# Antibody Fv designs against mRNA interferase HigB

Target, mRNA interferase HigB (residues given without a prefix): MRILSRSTLRNFGETHPDASEALKTWYYEASHADWQSPVDVKSAHRNASIIANNRVVFNIKGNSYRLIVAIRYDIGIIFIRFIGTHAEYDKVDAETI

Starting Fv (heavy chain H: and light chain L:, each numbered sequentially): VH: EVKLLESGPGLVQPSQTLSLTCTVSGFSLSSSGVSWVRQPPGKGLEWIAAIYGGDYKLYNSALKSRLSINRDTSKSQVFLKMNSLQTEDTAIYFCTREESTKYFDYWGPGTMVTVSS VL: DIQMTQSPPSLSASLGDKVTITCQASQDIIDNVAWYQQKPGKAPRQLIRYADELFLGTPSRFSGSGSGRDFSFSISNVASEDIASYYCLQDDDLFTFGAGTKLEIK

The two are predicted to dock like this:
């Protein structure tokens, strides 16, 4: 899958060094994947939350961080919508951000 | 059979606008990405821009202020526009298909663009 | 912006030699390196993605390795058809080619 924007994850890892390796692991797995549907995402990431508007919420470094993406399965692109702490995540609307 | 073919003006003057067309066949622009790559004579490769399904666009940071990439899916064409041409924009311009993530499997033969007064 | 420092700029090799080309990224790019071959007067041909994954039709004597910032590309048993320029490409954030390496056979 092509992941846009890679710089969002890189910049977050620079300001949150404890997230850096977990984000690199997630990025490696997602970029090498060929997810065709939410079922494929759940098979690869059992703790991911499938939500409306083609969105998925991933746990990064256990429960420390949340990653919200929008997935266009038809064109093979993952859009990074949000990366933040659990507390920051509680303040956003995952379906619309 | 997948094909890409570049077409352009050949010779243009400095300060003018370059317009290039990549005509594709054998695949849908709604499902594959297309990139433009240029190569000045005797020099290396430089990526310029890409367009993906859903009209998502990427631009080389150094050139972004002068670039526009667009497509007409019904005509199977991708268009590259570059404003304010200079002599250093002289290059062979290629278009290429990104069939799957980071896999560029087909390239056009390239079209030479010479920027000279 | 991510820069790719490719070396050497040129190589001379004998048939059957092993040659190695290197690229260093200005930042950690994980495995997001591709390698390209361009024969004289031709469009480029991609040989490798993700630092070490060969594409269909790439001979097994081509190989890649590396992660982070330091990447290598090797041709074992160099043949006359390998006369070309070779480029690394970072594809982690946008796309940046290295300056290229011209391979000649002596």
């Amino acid at each position: 899958m092509r992941i846009l924007s890679r710089s969002t994850l890189r910049n977050f890892g620079e300001t949150h060094p404890d997230a850096s390796e977990a984000l690199k692991t997630w990025y490696y797995e997602a970029s090498h994947a060929d997810w065709q549907s939410p079922v494929d995402v759940k098979s690869a990431h059992r703790n991911a939350s499938i939500i409306a508007n083609n969105r998925v919420v991933f746990n990064i470094k256990g429960n420390s961080y949340r990653l919200i993406v929008a997935i266009r399965y038809d064109i093979g692109i993952i859009f990074i919508r949000f990366i933040g702490t659990h507390a920051e995540y509680d303040k956003v609307d995952a379906e619309t951000i | 059979e997948v094909k890409l073919l570049e077409s352009g003006p050949g010779l243009v003057q400095p300060s003018q606008t370059l317009s290039l067309t990549c005509t594709v066949s054998g695949f849908s622009l709604s499902s594959s990405g297309v990139s433009w790559v240029r190569q000045p004579p005797g020099k290396g490769l430089e990526w310029i821009a890409a367009i993906y399904g859903g009209d998502y666009k990427l631009y080389n940071s150094a050139l972004k202020s002068r670039l526009s990439i667009n497509r007409d899916t019904s005509k199977s064409q991708v268009f590259l526009k570059m404003n304010s041409l200079q002599t250093e924009d002289t290059a062979i311009y290629f278009c290429t298909r990104e069939e799957s993530t980071k896999y560029f499997d087909y390239w056009g033969p390239g079209t030479m663009v010479t920027v000279s007064s | 912006d991510i820069q790719m420092t490719q070396s050497p700029p040129s190589l001379s090799a004998s048939l059957g030699d092993k040659v190695t080309i290197t690229c260093q990224a200005s930042q950690d790019i994980i495995d997001n390196v591709a390698w390209y071959q361009q024969k004289p007067g031709k469009a480029p041909r991609q040989l490798i993605r993700y630092a070490d994954e060969l594409f269909l039709g790439t001979p097994s004597r081509f190989s890649g390795s590396g992660s982070g910032r330091d990447f290598s590309f090797s041709i074992s048993n160099v043949a006359s058809e390998d006369i070309a320029s070779y480029y690394c490409l970072q594809d982690d954030d946008l796309f940046t080619f290295g300056a290229g390496t011209k391979l000649e056979i002596k």

All structures and outcomes below were computed, and none was confirmed by experiment.

## 1. H:Y56F and H:L58E

When H:Y56F and H:L58E were modeled, the complex was strongly destabilized. In the parent, here the starting Fv, both CDR-H2 residues lay against strand residue Leu4, and H:Tyr56 also met Phe79. The edits removed a hydroxyl and put a charge beside this hydrophobic patch. No reliable binding geometry emerged, so new contacts could not be assessed.

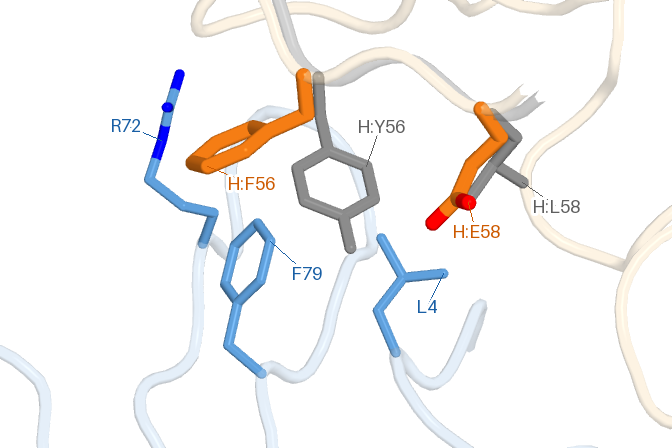
H:Y56F and H:L58E near Leu4, Arg72 and Phe79, with old side chains gray, new ones orange and target residues blue. Only one of the repeated predictions is pictured each time, with dashes for its possible hydrogen bonds; some don't hold up in repeat predictions, and the text doesn't count them.

## 2. H:T101N and L:D91N

As a result of H:T101N and L:D91N, predicted affinity increased. In CDR-H3, H:Thr101 had hydrogen-bonded to the backbone of Met1 and Arg2, whereas H:Asn101 bonded to the Ile75 backbone. In CDR-L3, L:Asp91 had lacked a stable contact, but L:Asn91 bonded to Arg2 through its own backbone. These and neighboring gains may have outweighed the loss of H:Tyr52's contacts with Arg2 and H:Leu58's with Leu4. This design became the parent.

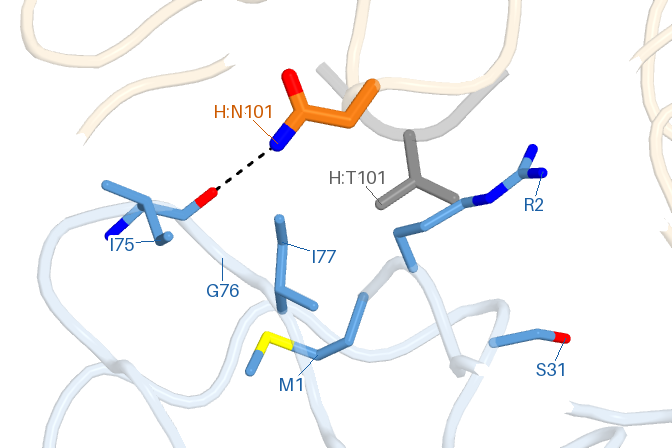
H:T101N with Met1, Arg2, Ile75 and Ile77.

## 3. H:L58D and L:D31E

Given H:L58D and L:D31E, predicted binding dropped sharply. H:Leu58 had only grazed Arg2, while L:Asp31 in CDR-L1 had rested against Tyr28 and hydrogen-bonded to His32, both helical residues. The longer glutamate may have upset that fit, or an acid may have been unsuitable at H:58. The binder could not be placed reliably enough to tell.

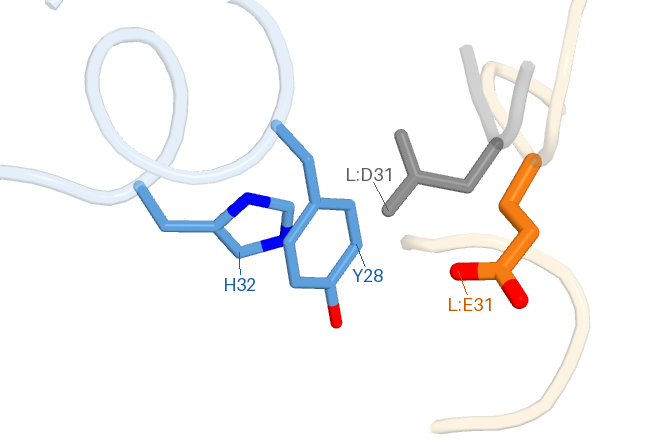
L:D31E with Tyr28 and His32.

## 4. H:G54A and L:I30Q

The binder bearing H:G54A and L:I30Q fell far short of the parent in predicted binding. H:Gly54 had been at the margin, near Arg72, but L:Ile30 had nestled among Arg6, Lys24 and Tyr27. Glutamine may have suited their aliphatic stems and aromatic ring poorly, and alanine may have strained CDR-H2. The modeled placement was too uncertain to test either idea.

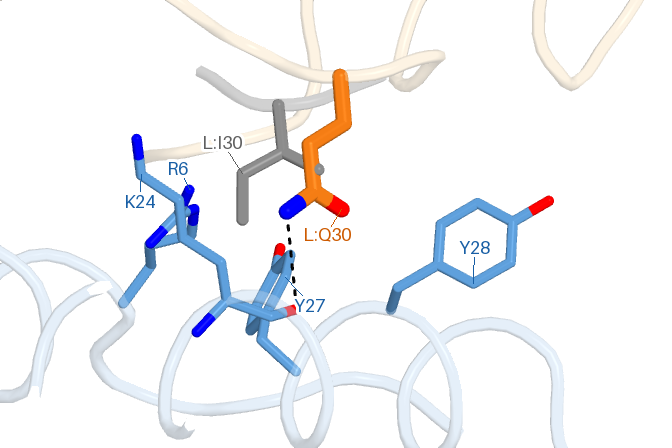
L:I30Q with Arg6, Lys24, Tyr27 and Tyr28.

## 5. H:Y56N and H:N101D

When H:Y56N and H:N101D were modeled, the complex was greatly weakened, and no dependable arrangement was found. The first edit removed the ring covering Leu4 and Phe79. The second replaced the amide bonded to the Ile75 backbone with a carboxylate, which cannot donate a hydrogen bond. Either change could have been responsible.

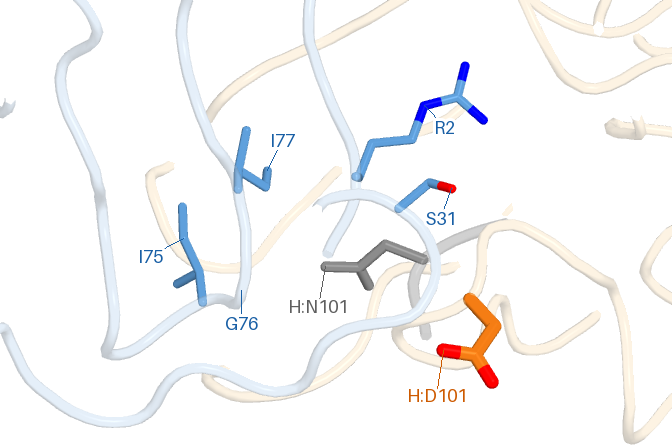
H:N101D, laid onto the parent's pose, with Arg2, Ile75, Gly76 and Ile77.

## 6. H:S31R and H:Y52F

Following H:S31R and H:Y52F, predicted affinity rose. H:Tyr52 had lain against Ile77, and H:Phe52 reached Leu4 as well, suggesting that a ring without a hydroxyl fitted these nonpolar strand residues better. In CDR-H1, H:Ser31 had brushed Asp74 and Ile75, and H:Arg31 only brushed Ile75. L:Gln27 lost a hydrogen bond to Arg10. Neither edit was tested alone, and both were carried forward in the new parent.

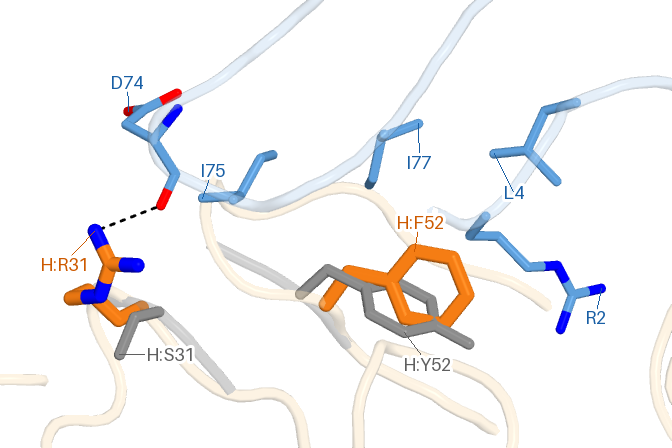
H:Y52F and H:S31R with Arg2, Leu4, Asp74, Ile75 and Ile77.

## 7. H:Y56N and L:F95Y

With H:Y56N and L:F95Y, predicted binding fell steeply. H:Asn56 kept the tyrosine's contact with Phe79 but no longer reached Leu4. L:Tyr95 hydrogen-bonded to Arg2, which the phenylalanine had only skimmed, while L:Asn91 lost its own bond to Arg2. An exchange of polar contacts apparently did not make up for reduced hydrophobic coverage.

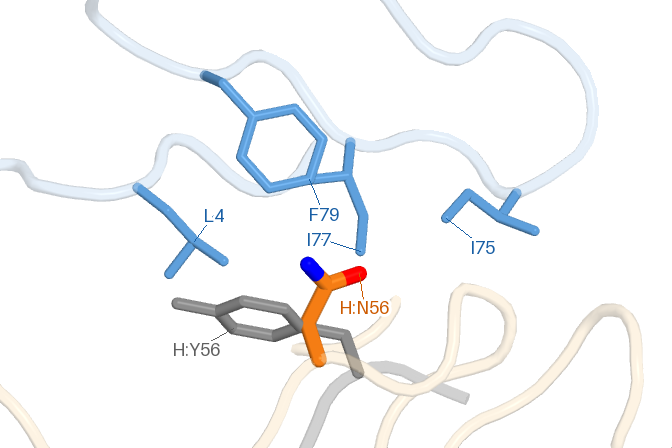
H:Y56N with Leu4, Ile75, Ile77 and Phe79.

## 8. L:I29L and L:L94I

The binder bearing L:I29L and L:L94I was predicted to outperform the parent. The edited residues' own contacts did not explain this: L:Leu29 gave up a faint contact with Arg6, and L:Ile94 remained marginal to Arg2. However, L:Asp93 gained hydrogen bonds to Arg2 and to the backbone of Arg6 and Ser7, while H:Asn101 lost a backbone bond to Arg2. The altered side-chain branching may have repositioned CDR-L3. This design became the parent.

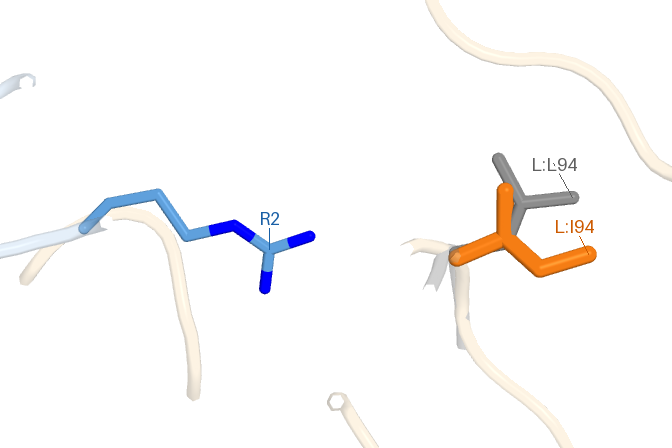
L:L94I with Arg2.

## 9. H:Y56Q and L:D92N

When H:Y56Q and L:D92N were modeled, the complex lost much of its stability. H:Gln56 retained Phe79 but lost Leu4. In CDR-L3, L:Asp92 had formed salt bridges with Arg6 and Arg10, whereas the neutral L:Asn92 lay against Arg6 and only hydrogen-bonded to Arg10. Both hydrophobic burial and charge pairing were probably diminished.

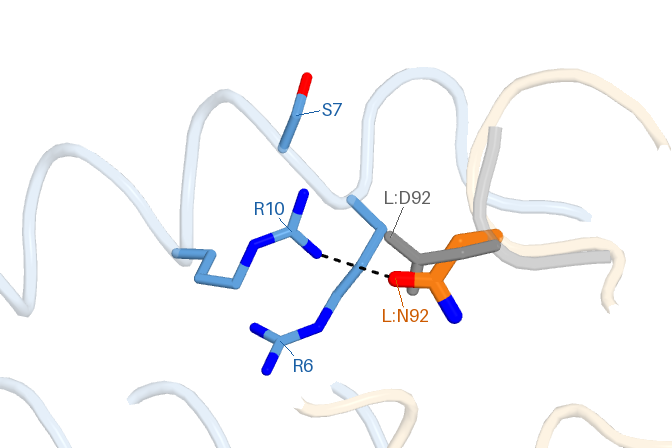
L:D92N with Arg6, Ser7 and Arg10.

## 10. H:Y56T and L:D93L

As a result of H:Y56T and L:D93L, expected affinity decreased substantially. The short H:Thr56 hardly reached Leu4 or Phe79. L:Leu93 kept the backbone bond to Arg2 and leaned on Ser5, but its nonpolar side chain could not reproduce the aspartate's hydrogen bonds to Arg6 and Ser7. The neighboring salt bridge from L:Asp92 to Arg6 also disappeared.

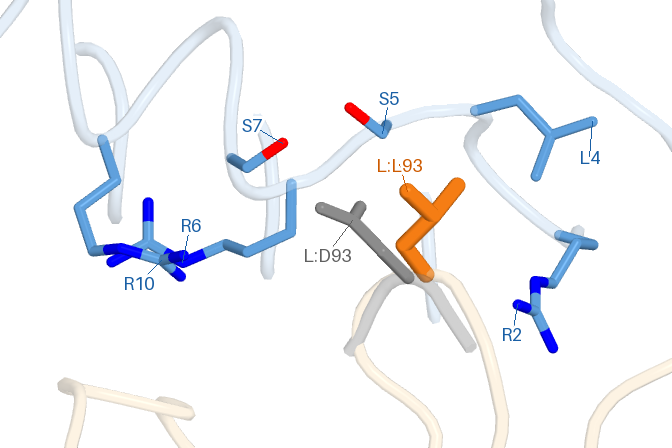
L:D93L with Arg2, Ser5, Arg6 and Ser7.

## 11. H:G53W and H:K102L

Given H:G53W and H:K102L, computed binding dropped markedly, leaving no trustworthy placement. H:Gly53 had sat close to Ile75 and Ile77, where tryptophan may not have fitted. H:Lys102 in CDR-H3 had lain along Arg2 and hydrogen-bonded to the backbone of Met1 and Ser31, bonds that a leucine side chain cannot make.

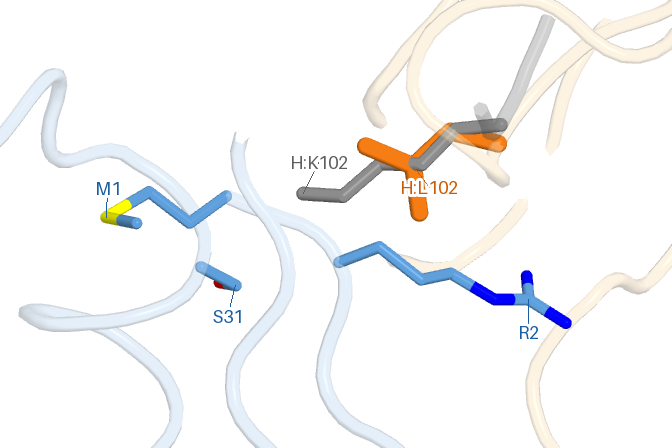
H:K102L with Met1, Arg2 and Ser31.

## 12. H:F52Y and L:L29I

The binder bearing H:F52Y and L:L29I, both reversions, underperformed the parent in predicted binding. H:Phe52 had by now contacted Arg2, Leu4 and Ile77, but tyrosine kept only Ile77. L:Ile29 regained its slight contact with Arg6, and H:Lys102 lost its bonds to Met1 and Ser31. The result supported keeping H:Phe52 and L:Leu29 without separating their contributions.

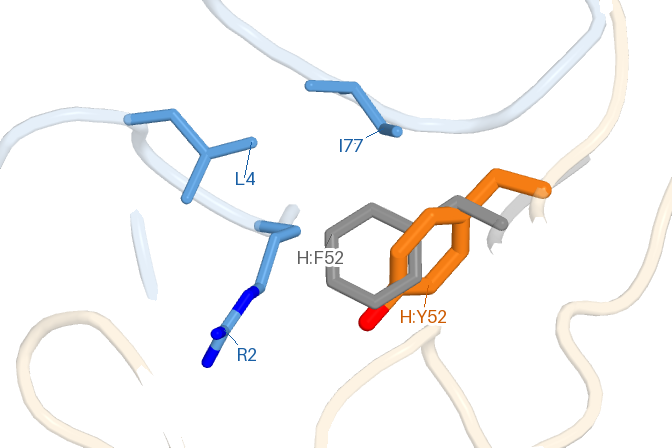
H:F52Y with Arg2, Leu4 and Ile77.

## 13. H:F52Y and L:D92Y

When H:F52Y and L:D92Y were modeled, the complex was severely destabilized. H:Tyr52 again met only Ile77. L:Tyr92 gave up the salt bridges to Arg6 and Arg10, instead lying against Tyr27 and bonding to it through its backbone. The loss exceeded that of design 12, which shared H:F52Y, suggesting that aromatic contact was a poor substitute for charge at L:92.

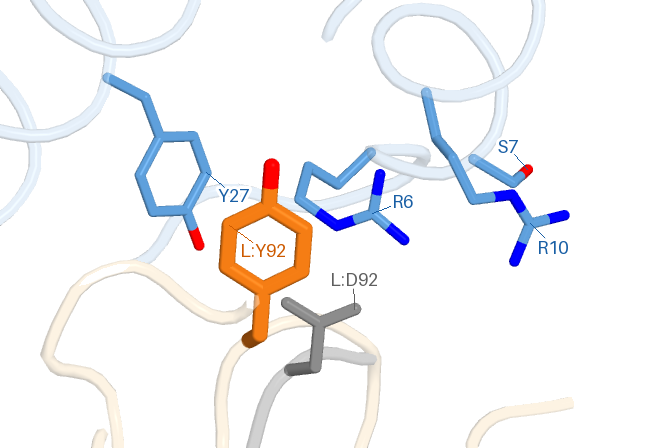
L:D92Y with Arg6, Arg10 and Tyr27.

## 14. H:S100A and L:D28Y

After H:S100A and L:D28Y, predicted affinity decreased. H:Ala100, like the serine, stayed peripheral to Arg2. In CDR-L1, L:Tyr28 preserved the backbone bond to Arg10 but replaced the aspartate's salt bridge to Lys24 with side-chain packing. The missing ion pair was the likelier cause.

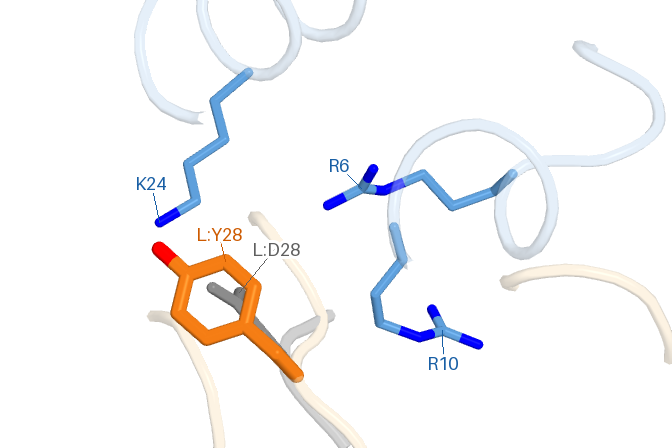
L:D28Y with Arg6, Arg10 and Lys24.

## 15. H:K102Y and L:D28A

With H:K102Y and L:D28A, predicted binding declined steeply. H:Tyr102 lay against Met1, Arg2 and Ser31 and bonded to the backbone of Met1 and Ile3, but lacked the lysine's bond to Ser31. L:Ala28 lost both the Lys24 salt bridge and the hydrogen bond to Arg10. Broader packing at H:102 apparently did not compensate for the lost polar interactions.

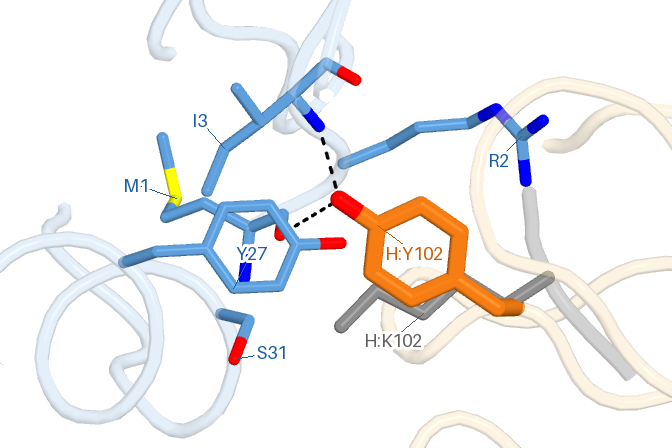
H:K102Y with Met1, Arg2, Ile3 and Ser31.

## 16. H:G54Y and L:D92N

The binder bearing H:G54Y and L:D92N was predicted to trail far behind the parent. H:Tyr54 extended well beyond the glycine, meeting Arg72, Asp74 and Ile75 and hydrogen-bonding to Asp74. L:Asn92 still touched Arg6 but lost the salt bridges, and H:Phe52 lost Leu4. Removal of the charge at L:92 was again a plausible cause, although the added bulk may also have shifted CDR-H2.

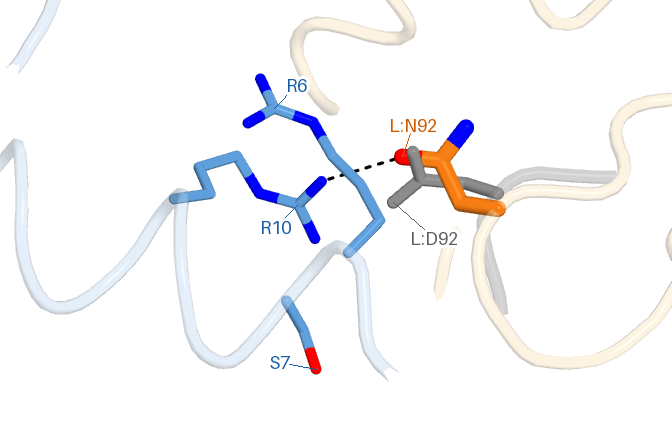
L:D92N with Arg6, Ser7 and Arg10.

## 17. H:Y56R and L:D93S

When H:Y56R and L:D93S were modeled, the complex was heavily destabilized. H:Arg56 preserved the contacts with Leu4 and Phe79, although it brought a charge to a nonpolar surface. L:Ser93 retained none of the aspartate's interactions with Arg2, Arg6 and Ser7. As in design 10, the carboxylate's hydrogen bonds appeared difficult to replace.

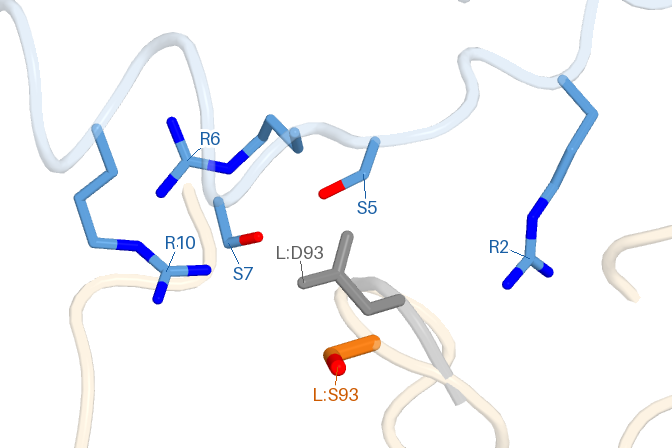
L:D93S with Arg2, Ser5, Arg6 and Ser7.

## Best design and target preferences

Design 8 was the best overall, with a confidently modeled interface and far stronger predicted binding than the starting Fv. It carried H:S31R, H:Y52F, H:T101N, L:I29L, L:D91N and L:L94I.

Sequence of design 8: VH: EVKLLESGPGLVQPSQTLSLTCTVSGFSLSRSGVSWVRQPPGKGLEWIAAIFGGDYKLYNSALKSRLSINRDTSKSQVFLKMNSLQTEDTAIYFCTREESNKYFDYWGPGTMVTVSS VL: DIQMTQSPPSLSASLGDKVTITCQASQDLIDNVAWYQQKPGKAPRQLIRYADELFLGTPSRFSGSGSGRDFSFSISNVASEDIASYYCLQNDDIFTFGAGTKLEIK

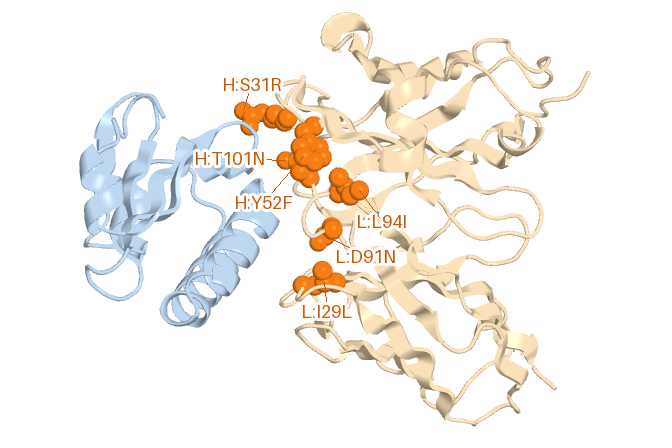
The whole final complex, with the target pale blue, the binder pale orange and side chains that differ from the start as orange spheres.

Because edits came in pairs, preferences at single positions remained inferences. The predictions favored aromatic cover for the target's hydrophobic strands, with H:Phe52 against Arg2, Leu4 and Ile77, and H:Tyr56 against Leu4 and Phe79. In CDR-H3, they favored hydrogen-bond donors facing the target backbone: H:Asn101 at Ile75, and H:Lys102 at Met1 and Ser31.

Against the helices, the predictions favored aspartates, with L:Asp92 pairing with Arg6 and Arg10, L:Asp28 pairing with Lys24, and L:Asp93 hydrogen-bonding to Arg6 and Ser7. The best design also kept nonpolar L:Ile30 against Tyr27 and L:Asp31 against His32, and used neutral L:Asn91 near Arg2.

The predictions disfavored designs that replaced H:Tyr56 or H:Lys102, removed the charge at L:28, L:92 or L:93, placed an acid at H:58, or enlarged H:Gly53 or H:Gly54. Extra packing did not rescue predicted binding in designs that had lost the salt bridges.